Interviewer: How does the starting antibody Fv sit on its target, the toxin HicA from Chloroflexota?

The target sequence is: MTGLPPLKVREVVKGLQTLGFEKIRQKGGHAIFHHQDCRRALIPIHPAKTVSPYLLSDILKHLEIEENEFLRAAGRR

The starting design is: VH: QVQLQESGAGLVKPSETLSLTCGVAGGSISGYDWSWIRQPPGKGLEWIGEISSSGITNYNPSLKSRVTISVDTSKSQFSLKLSSVTAADTAVYYCARMGSKDSDTEGFDYWGQGTLVTVSS VL: DIQMTQSPSILSASVGDRVTITCRASQSIGFALAWYQQKPGKAPTLVIYDADDLASGVPSRFSGTESGTEFTLTISSLQPDDFATYYCQQDALNPLTFGQGTKLEIK

A model of the two together, with the target as the first chain:
């Protein structure tokens, strides 16, 4: 289904910010990111964790972002 | 002090297009997502879809083939068209604003009063 | 799609009671949960956003909690104005979805 590797939370945040998303709210172990075009994403942000490939694939599908585009934005190629 | 008001025909014939407009007063359309939400009589709430002030839309998949939402920032309005209606589309239709960083909220913080649209022969 | 399941569907209570309404998400939504109050013939009004933050003008007897995918709305001492239908709603992922509602009625 997905060819995504596990990414660190830091890498996922970098990818989103590179693509124009801004963190607008953070509570507990989650943050909400928002784009000027009103797309939104909920990201687990526990610092030492990775984001599962399945969760990230679902997020990217919802945001209509291609996996390779995201990996480049996250600094993973 | 933002105020939202729905307007449009309250009676629509089967197979025709339901058309509503939401007027936004007392605030800017820019910087917010705007939604249509409906509630069949005696039933719960269903999100229809949303539009940004720049015209980006996101629709409920259950309705997506029949829904068009548009925005006219010069008139401070956004609209709903729902094509090919049936009796199942009879509902109170609400327009609503999604809070943002500018409002320091999340969730639908302002709603119109709602307008009943009846689909009947 | 994320299903939001409320319980109970109907809650009978008396003025002064402490009441709790529960909402469960079919998958993780973090804190992205709102509660709305709706009275007959009126639009819903926001009560709680981000799971536990009170909306402006909402009395402090209302509170929210989050534990995993389970969320609660609690009214610590029920007042006559609080008899209404309550809806939870997630905004973590599109489509945005509501619970089926809990009608809080006088015993």

Designer: All structures and outcomes here are model predictions, not experimental results. Numbering runs sequentially along each chain, without an antibody scheme.

Light Phe31 lies against target Arg25, Gln26, Lys27, His30 and Ile32. Nearby, light Asp50 forms a salt bridge with target Arg25, while light Asp52 and Asp53 pair with target Lys27. Light CDR3 reaches target Arg40, Leu42 and His62. Heavy Asp33 and Glu50 pair with that same Arg40, heavy CDR2 covers target Asp37 and Cys38, and heavy CDR3 meets target Glu22, Ile24 and Arg25.

Interviewer: The first round is light N94S. What happens?

Designer: Predicted affinity is about the same, so the start remains the running best. Light Asn94 hydrogen-bonds to target Arg40 and, through its backbone, to target His62. The shorter serine holds no steady contact, but the backbone of light Asp91 gains a hydrogen bond to that arginine, which may compensate.

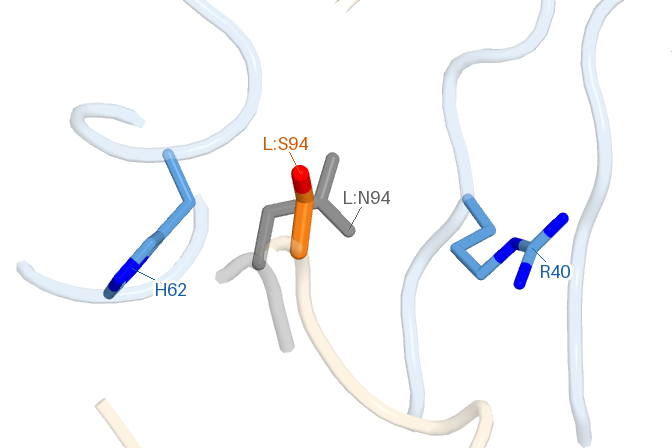
Light N94S is shown by target Arg40 and His62, with the old side chain gray, the new one orange and target residues blue. Each close-up shows one of several predicted models, with close polar atoms joined by dashes; the description keeps to bonds found in a majority of the models.

Interviewer: What about light F31Q, in CDR1?

Designer: It is expected to hurt and is not kept. The phenylalanine ring offers a broad surface to the target patch around Arg25, His30 and Ile32, which flexible, polar glutamine probably cannot match. The variant has no reliable pose, so its contacts are unknown.

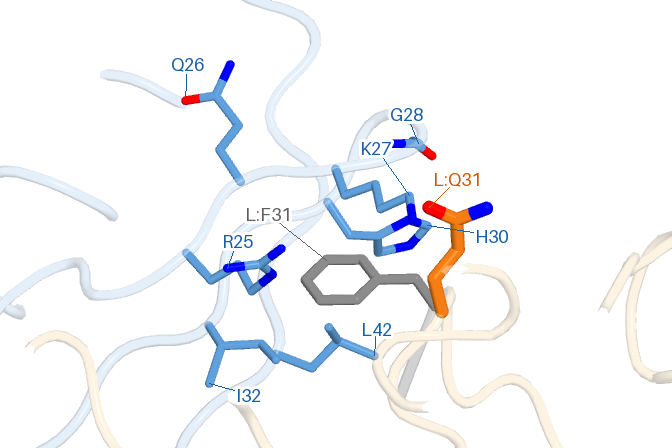
Light F31Q is shown with target residues including Arg25, Lys27, His30 and Ile32.

Interviewer: And light F31I?

Designer: Predicted affinity is lower, and phenylalanine stays. Isoleucine is hydrophobic but branched rather than flat, which suggests that this patch needs the ring's shape or reach as well as a nonpolar surface. The modelled placement is too uncertain to confirm that.

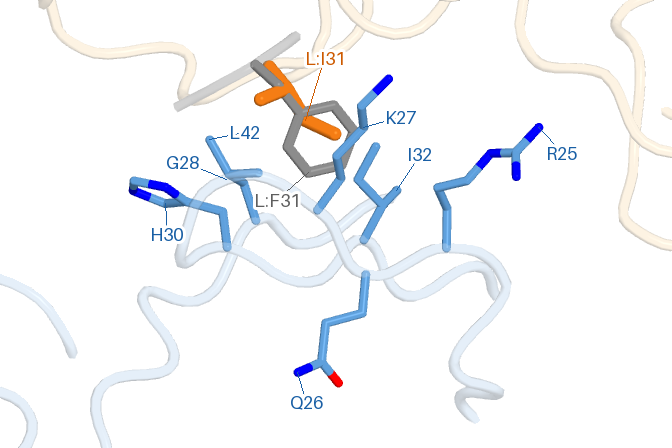
Light F31I appears beside target residues including Arg25, Gln26, His30 and Ile32.

Interviewer: How does light L93G, in CDR3, fare?

Designer: It is about level by the score and is not adopted. Leucine rests on target His62, whereas glycine only grazes target Arg40. Elsewhere, heavy Ile56 gains packing on target Gln36, heavy Asn58 meets target Cys38, and light Asp91 forms a salt bridge with target Arg25. In exchange, heavy Asp33 leaves target Cys38, and heavy Asp104 and light Asn94 lose their backbone hydrogen bonds to the target. The gains and losses may cancel.

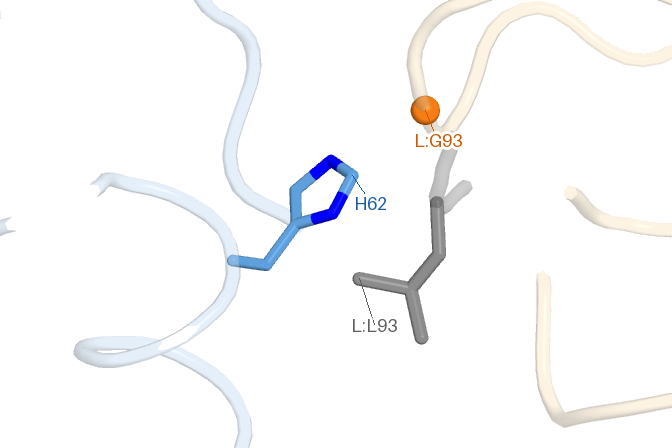
Light L93G is shown next to target His62.

Interviewer: What does light D50E do in CDR2?

Designer: It is predicted to destabilize the complex and is dropped. Aspartate pairs with target Arg25 while its backbone hydrogen-bonds to target Lys27. Glutamate keeps the charge but adds a methylene group, so length may be the problem, though no dependable pose shows how it sits.

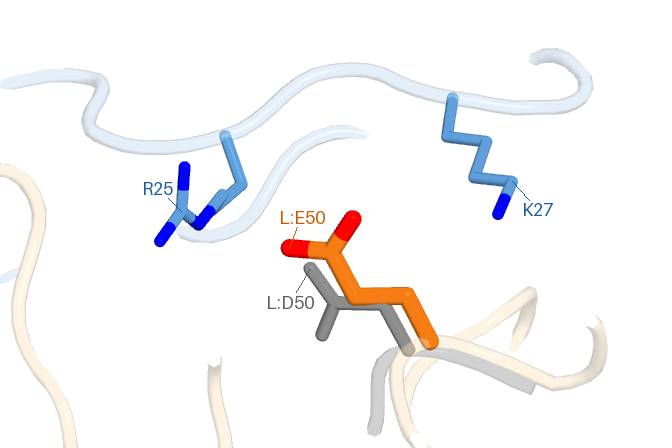
Light D50E is drawn with target Arg25 and Lys27.

Interviewer: And light D50G at the same position?

Designer: Predicted affinity hardly moves, and the running best stands. Glycine keeps the backbone bond to target Lys27 but gives up the salt bridge to target Arg25. That arginine also loses its bond to heavy Asp104, yet gains light Asp53 as a partner. A neighboring acid can apparently cover for the missing side chain.

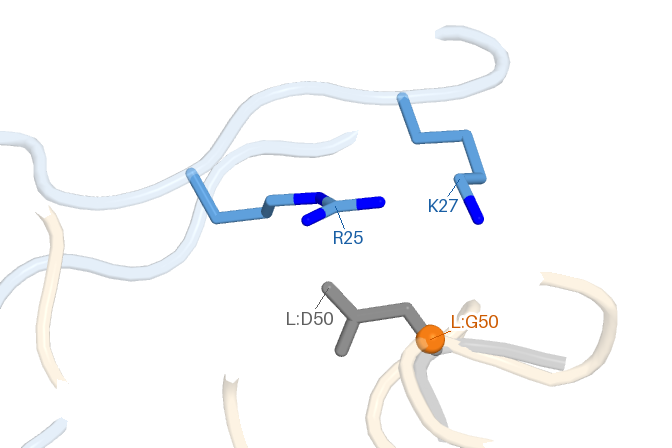
Light D50G appears beside target Arg25 and Lys27.

Interviewer: What comes of light G30K, in CDR1?

Designer: This mutation is inferior by the score, so glycine stays. Light Gly30 only brushes target His30 and Leu42, and the lysine variant cannot be placed with confidence. A long, positive side chain might crowd the site or disturb the loop that presents light Phe31.

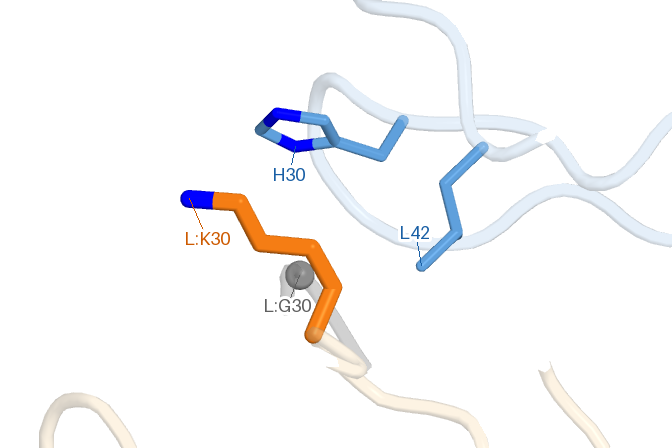
Light G30K is shown near target His30 and Leu42.

Interviewer: This round combines heavy D104S and light F31P. What is the result?

Designer: The pair is expected to hurt, and neither is carried forward. In the running best, heavy Asp104 bonds to target Arg25 through its backbone, and light Phe31 covers the patch around that arginine. The variant's contacts are uncertain. Proline removes the aromatic ring and constrains the loop, but the blame cannot be assigned to either mutation alone.

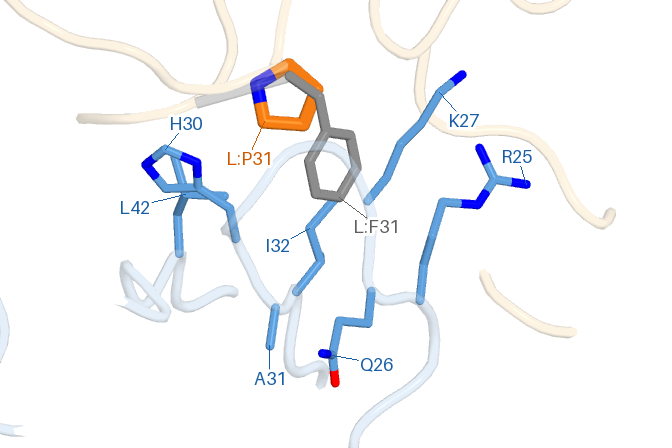
Light F31P is drawn with target residues including Arg25, Lys27, His30 and Ile32.

Interviewer: How about heavy T57A, in CDR2?

Designer: Predicted affinity is higher, making this the running best. Neither threonine nor alanine steadily touches the target, so direct contacts don't explain it. Neighboring heavy Asn58 gains a hydrogen bond to the backbone of target Asp37, while light Asn94 loses its backbone bond to target His62. Perhaps the smaller side chain lets the loop settle differently.

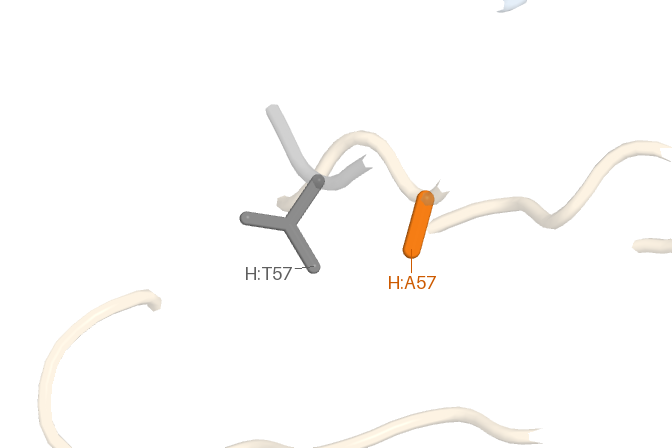
Heavy T57A is shown with no target residue close enough to draw.

Interviewer: What happens with heavy I51P and I56T together?

Designer: They are predicted to destabilize the complex and are discarded. Heavy Ile51 lightly touches target Cys38, and heavy Ile56 leans on target Asp37. After the change, no trustworthy pose emerges. Proline could distort the CDR2 backbone, and threonine offers less nonpolar surface, but their effects cannot be separated.

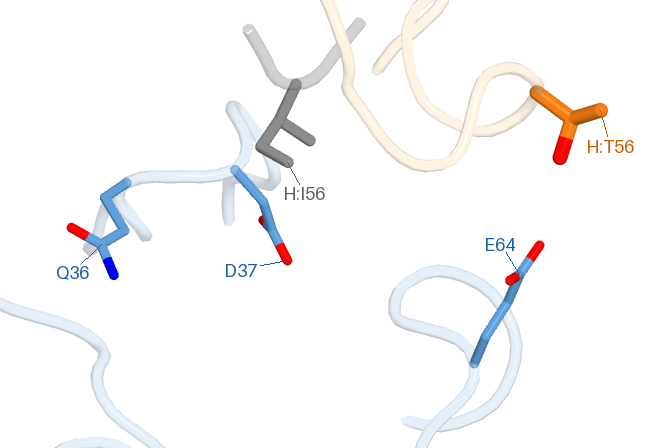
Heavy I56T, with the variant laid onto the earlier design's pose, is shown by target Gln36, Asp37 and Glu64.

Interviewer: And light F31D?

Designer: Predicted affinity is far lower, so the ring stays. An acid might seem suited to target Arg25 and Lys27, but those residues also have long carbon stems that a ring can lie against. Aspartate probably sacrifices that packing and is costly to strip of water, although its placement is unresolved.

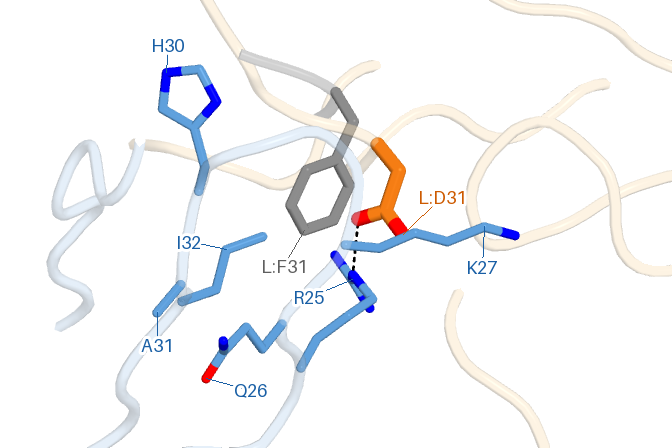
Light F31D appears with target residues including Arg25, Lys27, His30 and Ile32.

Interviewer: Where does light L93N land?

Designer: It is expected to make little difference and is not kept. Leucine's packing on target His62 gives way to glancing contacts with target Arg40, Leu42 and His62. Asparagine is similar in size, so this position seems not to demand a hydrophobic residue.

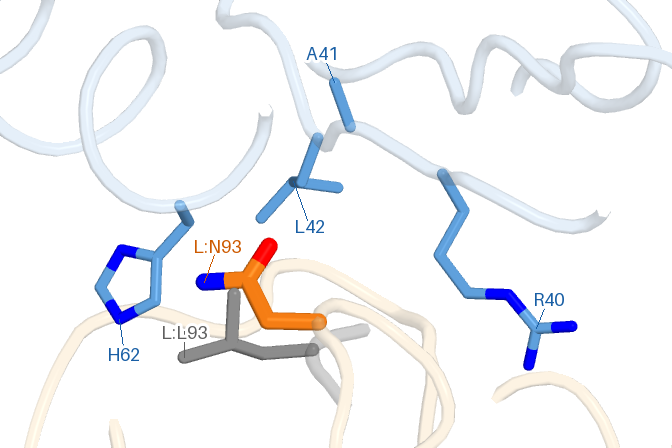
Light L93N is shown among target Arg40, Ala41, Leu42 and His62.

Interviewer: What does heavy D33F do in CDR1?

Designer: It is predicted to stabilize the complex greatly, and it joins heavy T57A in the running best. Going into this round, heavy Asp33 only packs against target Cys38, without the salt bridge it has in the starting design. Phenylalanine spreads across target His34, His35, Gln36 and Cys38.

Around it, heavy Glu50 gains a hydrogen bond to target His34, and heavy Ser54 packs against target Gln36 and bonds to its backbone. Heavy Asn58 loses its bond to target Asp37. The ring likely fills space that aspartate leaves open and helps seat its polar neighbors.

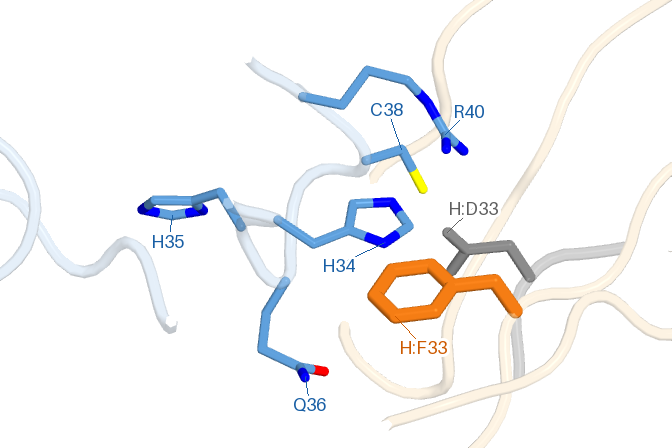
Heavy D33F is drawn with target His34, His35, Gln36, Cys38 and Arg40.

Interviewer: How does heavy M98L, in CDR3, compare?

Designer: It roughly ties by the score, so methionine stays. Methionine has no lasting target contact, and leucine only skims target His34 and Arg40. Exchanging these hydrophobic side chains probably alters too little of the interface to matter.

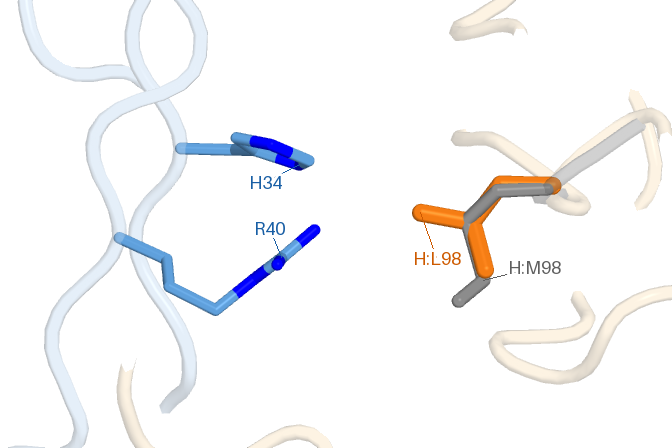
Heavy M98L appears near target His34 and Arg40.

Interviewer: What about light L93G on the present running best?

Designer: This time it is expected to hurt, and leucine is retained. As before, packing on target His62 is traded for a faint touch on target Arg40, but now no contacts are gained elsewhere. With heavy Ala57 and Phe33 in place, the interface may have less room to compensate. A mutation that is neutral in one design need not be neutral in another.

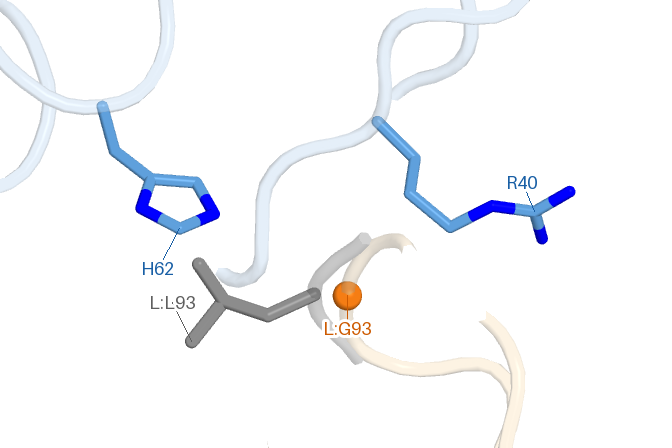
Light L93G is shown with target Arg40 and His62.

Interviewer: And heavy I56L together with heavy E106F?

Designer: The pair is superior by the score and becomes the running best. Heavy Leu56 rests on target Asp37, as isoleucine does. In CDR3, heavy Glu106 packs only against target Arg25, while phenylalanine also covers target Ile24. That added nonpolar contact is a plausible cause, but neither mutation is tested alone.

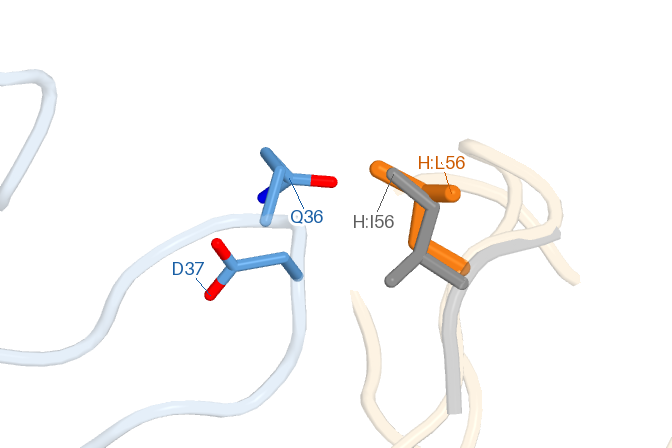
Heavy I56L is drawn beside target Gln36 and Asp37.

Interviewer: Which design is best overall?

Designer: The one carrying heavy D33F, I56L, T57A and E106F, with the light chain unchanged. Its predicted affinity is far higher than the start's, and its interface is modelled with confidence.

Its sequence is: VH: QVQLQESGAGLVKPSETLSLTCGVAGGSISGYFWSWIRQPPGKGLEWIGEISSSGLANYNPSLKSRVTISVDTSKSQFSLKLSSVTAADTAVYYCARMGSKDSDTFGFDYWGQGTLVTVSS VL: DIQMTQSPSILSASVGDRVTITCRASQSIGFALAWYQQKPGKAPTLVIYDADDLASGVPSRFSGTESGTEFTLTISSLQPDDFATYYCQQDALNPLTFGQGTKLEIK

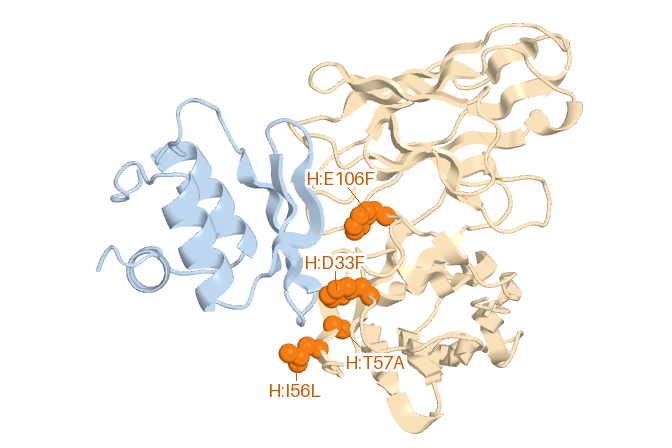
The whole final complex shows the target in pale blue and the binder in pale orange, with side chains that differ from the start as orange spheres.

Interviewer: So what does this target want from a binder?

Designer: The predictions favor aromatic packing surrounded by complementary charges. Light Phe31 covers the target patch around Arg25, His30 and Ile32, and heavy Phe33 covers target His34, His35, Gln36 and Cys38. They also favor a small alanine at heavy 57, and heavy Phe106 and Leu56 as a pair.

In the best model, light Asp50, Asp52, Asp53 and Asp91 meet target Arg25 or Lys27, heavy Glu50 pairs with target Arg40, and heavy Lys101 pairs with target Glu22. Most of these charges are untested individually, and some polar contacts look replaceable, as light D50G and N94S suggest.

The predictions argue against lysine at light 30, the longer acid at light 50, glycine at light 93 in the improved design, and heavy I51P combined with I56T. Above all, they disfavor giving up the ring at light 31, especially for aspartate.